Designing a minibinder against the protease Prp

A methionine on one of the target's helices sits at the heart of this site, with a phenylalanine and an isoleucine extending the nonpolar surface on either side. The target is the ribosomal processing cysteine protease Prp from Oscillospiraceae, possibly a single domain of it. All structures and binding effects described here are computed, not measured.

Target sequence: MIKAEFFVTSRQQMVGFHIHGHAGYAAAGEDVICAFVSSAAYMTANTLTEIMGIPAEACAEDGDMLVRINEKDAGRCRELLEGLRLHLLNTEEQYPHYVKVIITEV

Starting binder, a helical design of 81 residues: SHEGLLQAIDRFAEVAELVDDEKEFELFRNSFRNQVALLRRLADDEILKRFFEKLEEAAENASREEFGEKIRRLVEEYRSQ

A model of the two together, with the target as the first chain:
Amino acid sequence: MIKAEFFVTSRQQMVGFHIHGHAGYAAAGEDVICAFVSSAAYMTANTLTEIMGIPAEACAEDGDMLVRINEKDAGRCRELLEGLRLHLLNTEEQYPHYVKVIITEV
Amino acid sequence: SHEGLLQAIDRFAEVAELVDDEKEFELFRNSFRNQVALLRRLADDEILKRFFEKLEEAAENASREEFGEKIRRLVEEYRSQ
Repeated sequence: MIKAEFFVTSRQQMVGFHIHGHAGYAAAGEDVICAFVSSAAYMTANTLTEIMGIPAEACAEDGDMLVRINEKDAGRCRELLEGLRLHLLNTEEQYPHYVKVIITEV
Repeated sequence: SHEGLLQAIDRFAEVAELVDDEKEFELFRNSFRNQVALLRRLADDEILKRFFEKLEEAAENASREEFGEKIRRLVEEYRSQ
């Protein structure tokens, strides 16, 4: 199962996400769900840094991606991060045994 | 440079080609279209805005068989600028 955690502060500011695990939908390299989730996450992360110029801590390795931003920037990033969350919620709706989206207070 | 973003878009096109089911493809296409529409609003560069506009049009109009190639062609066109 892929777990997609979105980090929210006590002030309800979304400050990042952590995507990890394996869908187990198909063999590695052919897992359309894993590839779909990772490509959407990379689009989001690269948009933050390359288009919006937002400083972000980003660590990515096979099956694990962590992105964090400063809370001061959360307002500017909200629409983009919520867009990713809604995208992953739609994926969870179609593949409920392979993707789980959660909110984690940080 | 936007090379990280372009590689992510290429990957999205590649993933779309793995989808066999038309209903699943529709979900992928709508998700891509919505994400690109947001990127078009966020871009402040005219060439980049036009690029995202073309991607959005392709996502709305391409068939399942055409989608991946059309997106990749647009990415290569942008890289050549």

The binder's first helix lies across the target's Phe36, Met43 and Ile51, while its second runs from the target's Tyr95 past His87 to Glu79. Each round mutates the baseline, the best design so far, and is compared with it.

Round 1 makes E3Q, and computed binding stays about level. In helix 1, both Glu3 and its replacement only graze the target's Glu50, so the charge here seems to matter little. The baseline stays.

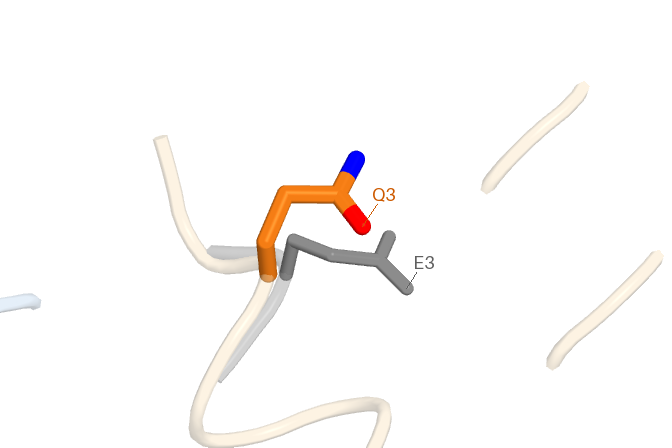
E3Q, with the old side chain gray and the new one orange; target residues, blue in these close-ups, are too distant to be drawn. In every panel, a dashed line is a polar contact in that particular model; some don't hold up in repeat predictions, and the text doesn't count them.

Round 2 makes E24Q, which is predicted to bind more tightly. Glu24, in helix 2, packs against the target's Tyr95 and hydrogen bonds to it. Gln24 bonds to both Tyr95 and the target's Tyr25, perhaps because an amide can donate as well as accept. The binder's Asp20 also gains a bond to Tyr25 and its Leu27 reaches Tyr95, although its Leu48 leaves the target's Ile51. E24Q joins the baseline.

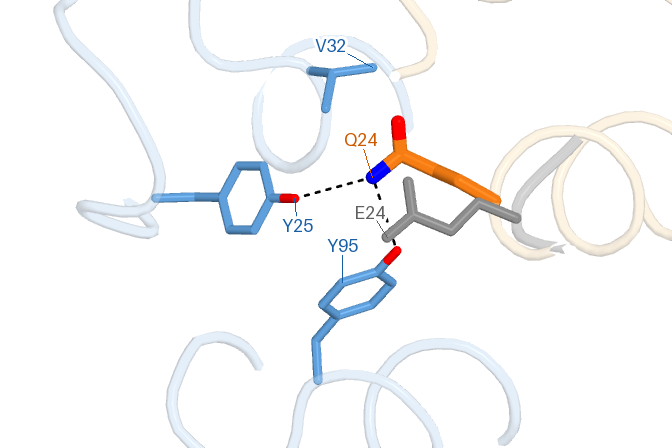
E24Q with the target's Tyr25, Val32 and Tyr95.

With N61K in round 3, computed binding goes up sharply. Neither side chain at this helix 3 position keeps contact with the target, so the effect is presumably indirect. The binder's Arg11 gains a hydrogen bond to the target's Ser38, Gln35 gains one to the backbone of Ala40, and Leu48 returns to Ile51. Meanwhile the binder's Phe12 leaves Ala40 and Met43, and Ser31 loses its bond to His87. N61K is carried forward.

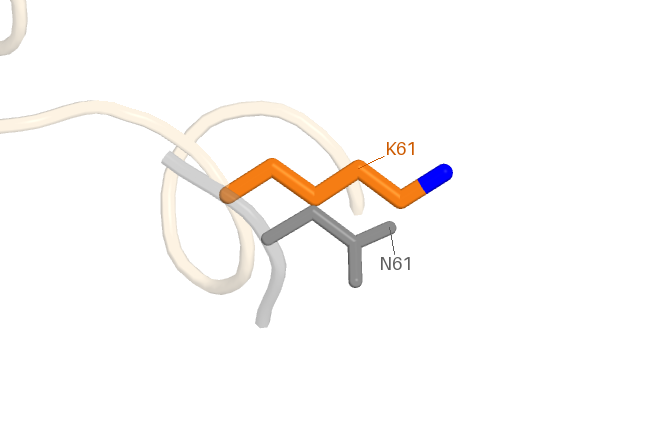
N61K, with no target residue in range.

Round 4 tries D20K, and the predicted effect is strongly negative. The loop residue Asp20 hydrogen bonds to the target's Tyr25, whereas Lys20 finds no lasting partner. The binder's Arg11 also loses the target's Ser38 and Tyr42, so the cost in this design may reflect a wider shift as much as one missing bond. The baseline is unchanged.

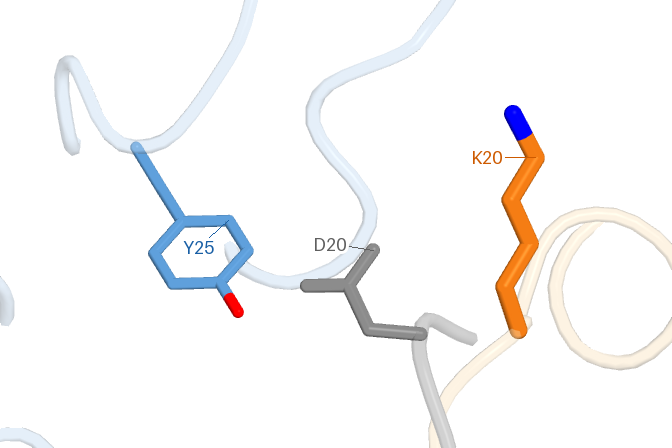
D20K with the target's Tyr25.

In round 5, E53D comes out far behind in the prediction and is dropped. The mutation shortens an acidic side chain in helix 3 that has no stable target contact in either form. The binder's Gln35 loses its bond to the target's Ala40 while Ser31 regains its bond to His87, a trade that hardly explains so large an effect.

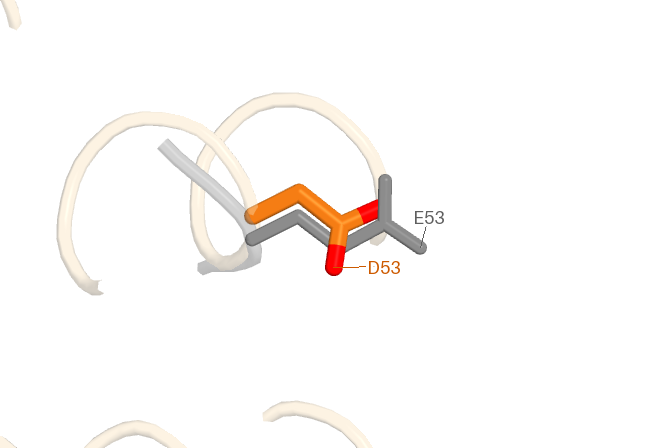
E53D, with no target residue nearby.

Round 6 combines E53D+F67L, and computed binding goes down. Position 67, in helix 4, is also away from the target. The binder's Leu5 and Ile9 lose the target's Met43 and Phe12 loses Phe36, while Lys23 picks up Gln94. Central nonpolar packing seems to be exchanged for contacts at the rim, and the pair is not kept.

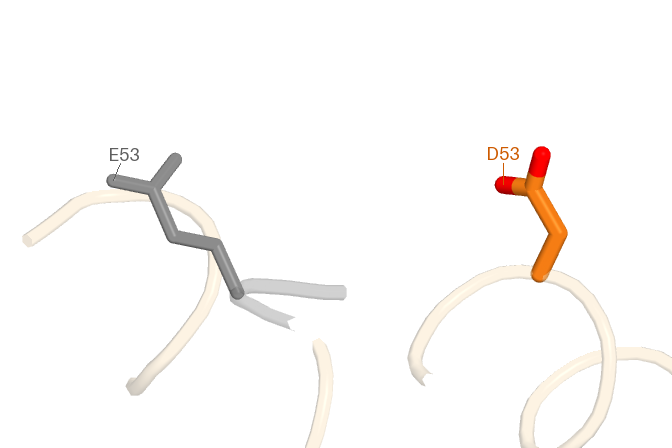
E53D, with the old binder laid onto the new pose and no target residue in range.

Round 7 brings L18N+L42W, predicted to bind much more weakly. Leu18 rests against the target's Glu30 and Val32, but the polar Asn18 only brushes Val32. In helix 2, Leu42 lightly touches the target's Thr47, Ile51 and Met52, and the larger Trp42 settles against Met52 and Leu80. Lost nonpolar cover or the bulk of the ring could be responsible, and the round cannot separate them. Both are discarded.

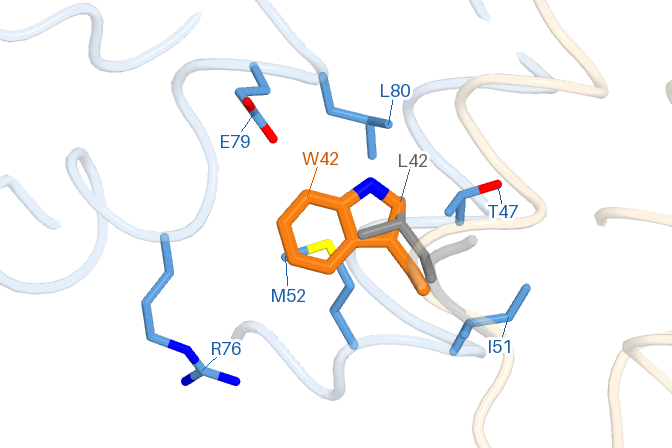
L42W with the target's Thr47, Ile51, Met52, Arg76, Glu79 and Leu80.

I71V, in round 8, is expected to hurt badly. It removes one methyl group from helix 4, out of reach of the target. The binder's Leu5 and Ile9 lose the target's Met43 and Gln35 loses its bond to Ala40, though Phe12 regains both target residues. Ile71 may support the packing that positions the binding helices, and it stays.

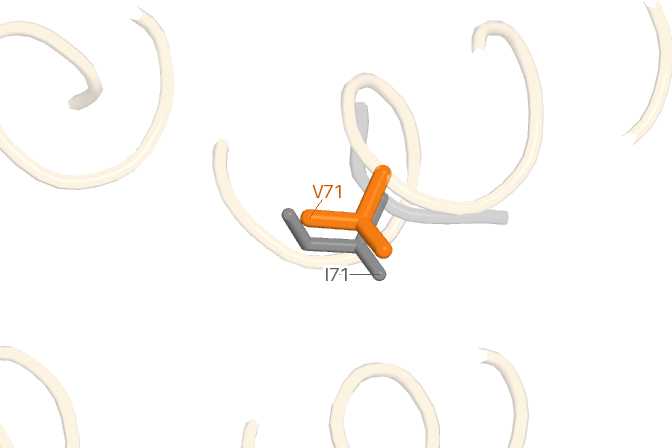
I71V, with no target residue close enough to draw.

Round 9 makes E14K+E53D, and the design comes out ahead in the prediction. Asp53 still touches nothing on the target. In helix 1, Glu14 has no lasting contact, while Lys14 just reaches the target's Gly29. Since E53D alone fares poorly on the same baseline, E14K appears to make the difference, possibly because a positive charge suits the target's neighboring Glu30 and Asp31, though no salt bridge appears. Both mutations enter the baseline.

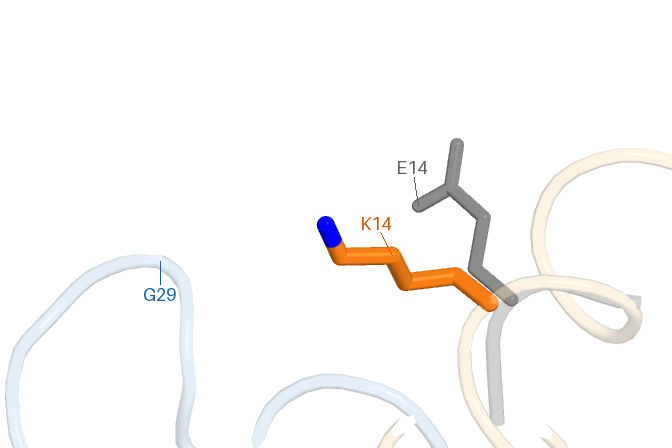
E14K with the target's Gly29.

For D20K+I71V in round 10, computed binding goes down steeply. Lys20 again gives up the bond to the target's Tyr25, and Val71 remains remote. The binder's Ala8 loses a backbone hydrogen bond to the target's Ser39, and Gln35 loses both its Ala40 bond and its packing with Met43. Each mutation has already been costly alone, and neither is kept here.

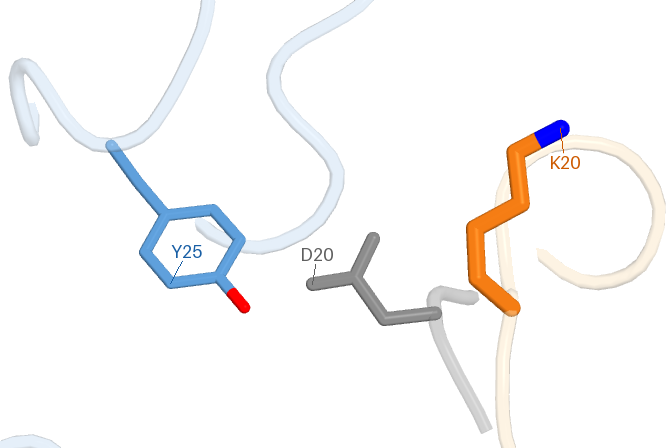
D20K with the target's Tyr25.

Round 11 pairs F67L+I71V, with a strongly negative predicted effect. Both shrink helix 4 side chains that lie off the interface. The binder's Ala8, Ile9 and Phe12 lose contacts with the target's Ser39, Met43 and Phe36 respectively, while Lys23 moves against Gln94 and Tyr95. Looser internal packing may let the binder sit differently. The baseline stands.

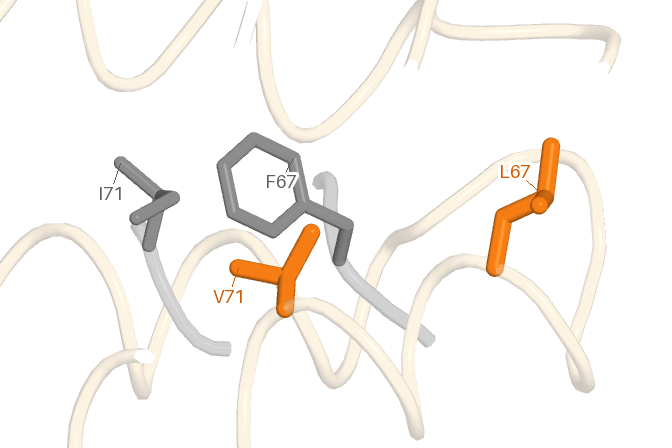
F67L+I71V, with the old binder laid onto the new pose and no target residue nearby.

Round 12 takes F67L alone, which is predicted to bind more weakly and is set aside. Leu67 makes no target contact, yet the same helix 1 losses and Lys23 gains appear as in round 11. F67L is therefore enough to produce that rearrangement, and the steeper drop in round 11 points to an added cost from I71V.

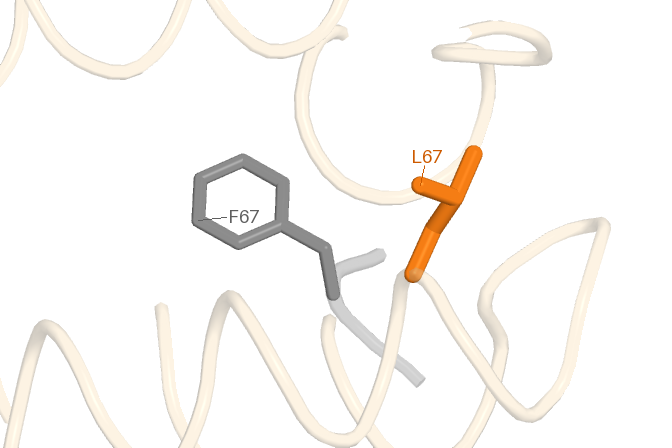
F67L, with the old binder laid onto the new pose and no target residue in range.

In round 13, A8E+F28Q comes out behind in the prediction. Ala8 fits against the target's Tyr42 and Met43 and bonds to Ser39 through the backbone, but Glu8 keeps only Tyr42. Phe28, in helix 2, covers the target's Val32 and Phe36, and Gln28 keeps only Phe36. Both mutations put polar groups on largely nonpolar surface, so either could be to blame. Neither is retained.

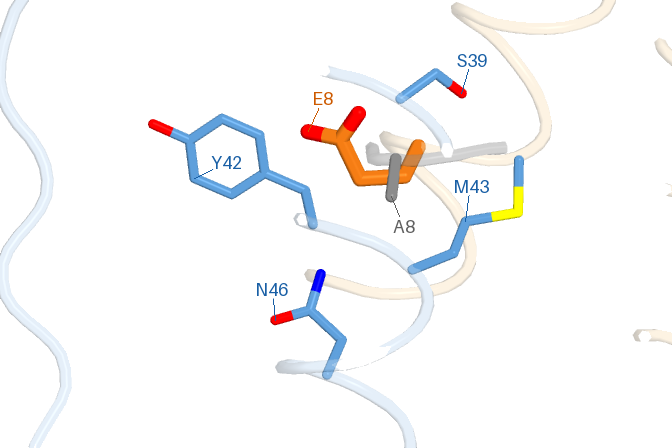
A8E with the target's Ser39, Tyr42, Met43 and Asn46.

Round 14 makes L27K+L42G, and computed binding goes down by a wide margin. Leu27 lies against the target's Gln94 and Tyr95, and Leu42 against Met52. The mutant cannot be placed on the target with confidence, so its contacts are unknown. Lysine adds charge to a packed position, and glycine removes a side chain and tends to destabilize helices, but their shares cannot be told apart. The leucines stay.

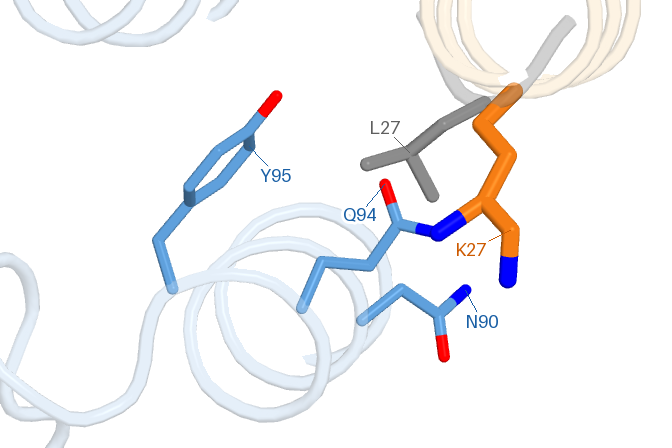
L27K with the target's Asn90, Gln94 and Tyr95.

Round 15 joins D20K+F67L, and the predicted effect is positive. Lys20 only grazes the target's Tyr25 in place of the aspartate's hydrogen bond, and Leu67 stays off the interface. The binder's Leu27 gains the target's Asn90, while Phe12 loses Ser39 and Gln35 loses a bond to Thr44. Ile9 keeps Met43 and Phe12 keeps Phe36, unlike with F67L alone. The contacts do not explain why two separately unfavorable mutations work together, but the pair joins the baseline.

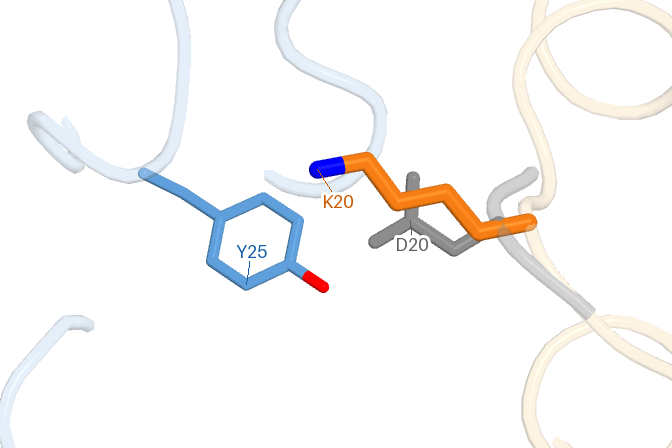
D20K with the target's Tyr25.

With H2N+I9M in round 16, the prediction is essentially unchanged. His2, near the binder's N-terminus, leans on the target's Glu50, whereas Asn2 only skims Glu50 and Ile51. Met9 packs against the target's Met43 as Ile9 does, suggesting that another nonpolar side chain can serve here. The baseline stays as it is.

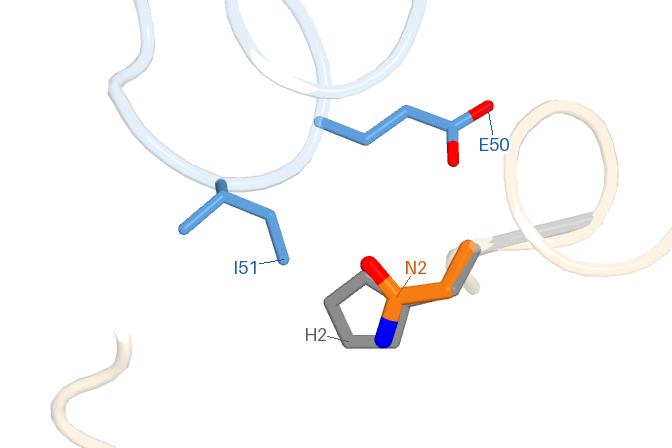
H2N with the target's Glu50 and Ile51.

F32Q, in round 17, is predicted to bind far more weakly. Phe32 in helix 2 packs against the target's Met43, and Gln32 holds no contact. The binder's Ile9 also loses Met43, and Ala8 loses its bond to Ser39. The aromatic ring probably both covers the methionine and braces helix 1 beside it, which a flexible amide does poorly. Phe32 remains.

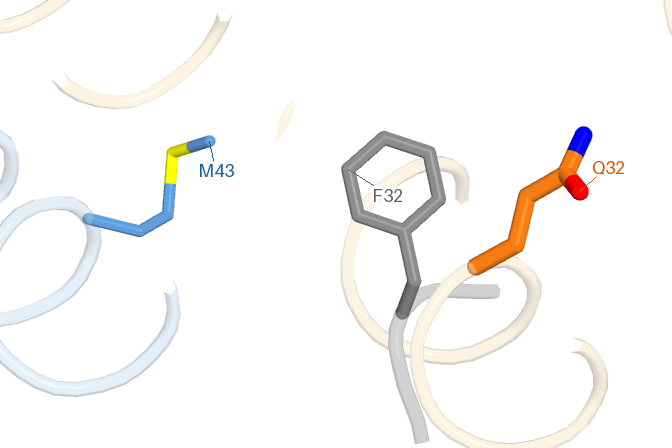
F32Q with the target's Met43.

Round 18 makes F12L+Q35K, which comes out far behind in the prediction. Phe12 packs against the target's Phe36, while Leu12 sits on Ser39 and Met43 instead. Gln35 bonds to the backbone of the target's Ala40 and touches Ala40, Met43 and His87, but Lys35 loses the bond and the His87 contact. Either the missing ring or the substitution of a charge for the amide could account for the drop. Neither is kept.

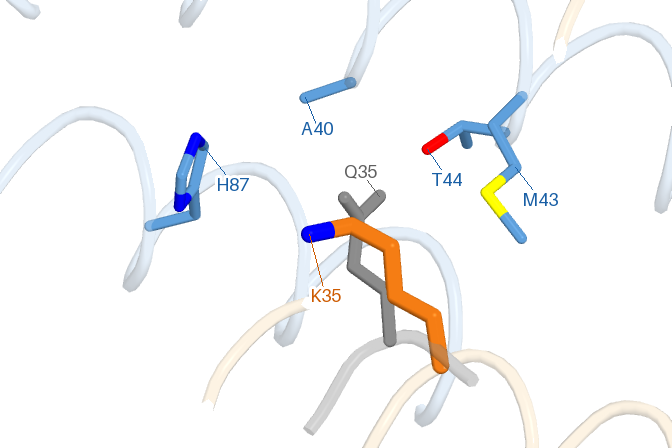
Q35K with the target's Ala40, Met43, Thr44 and His87.

The best design overall comes from round 15 and carries E14K+D20K+E24Q+E53D+N61K+F67L. It is predicted to bind much more tightly than the start, with a confidently modelled interface.

Final sequence: SHEGLLQAIDRFAKVAELVKDEKQFELFRNSFRNQVALLRRLADDEILKRFFDKLEEAAEKASREELGEKIRRLVEEYRSQ

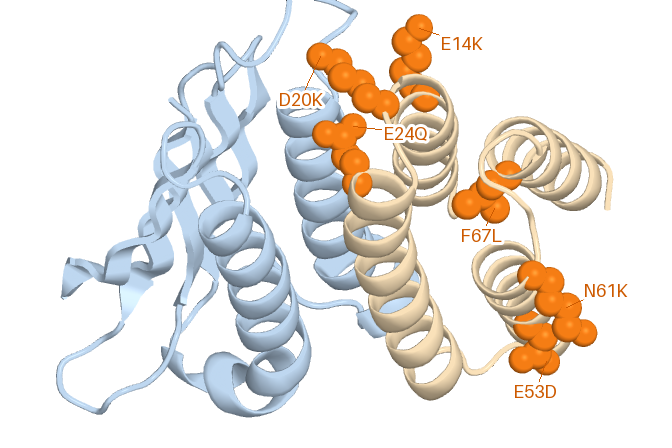
The final complex, with the target pale blue, the binder pale orange and the side chains that differ from the start as orange spheres.

The predictions favor a binder that surrounds the target's Met43 with nonpolar side chains: Leu5, a small Ala8, isoleucine or methionine at position 9, and the ring of Phe32. The binder's Phe12, Val15 and Phe28 cover the target's Phe36, and leucines at 18, 27 and 42 pack near the edges. Of these positions, only 32 is tested alone.

The favored polar contacts include the binder's Gln24 bridging the target's Tyr25 and Tyr95, and Gln35 bonding to the Ala40 backbone. The binder's Arg11 and Arg41, never mutated, pair with the target's Ser38 and Glu79. Away from direct packing, the predictions favor lysine at binder positions 14 and 61 and isoleucine at 71. They disfavor polar replacements on the nonpolar face and changes that pull Ile9 off the target's Met43. D20K, E53D and F67L are each expected to hurt alone and are favored only in particular combinations.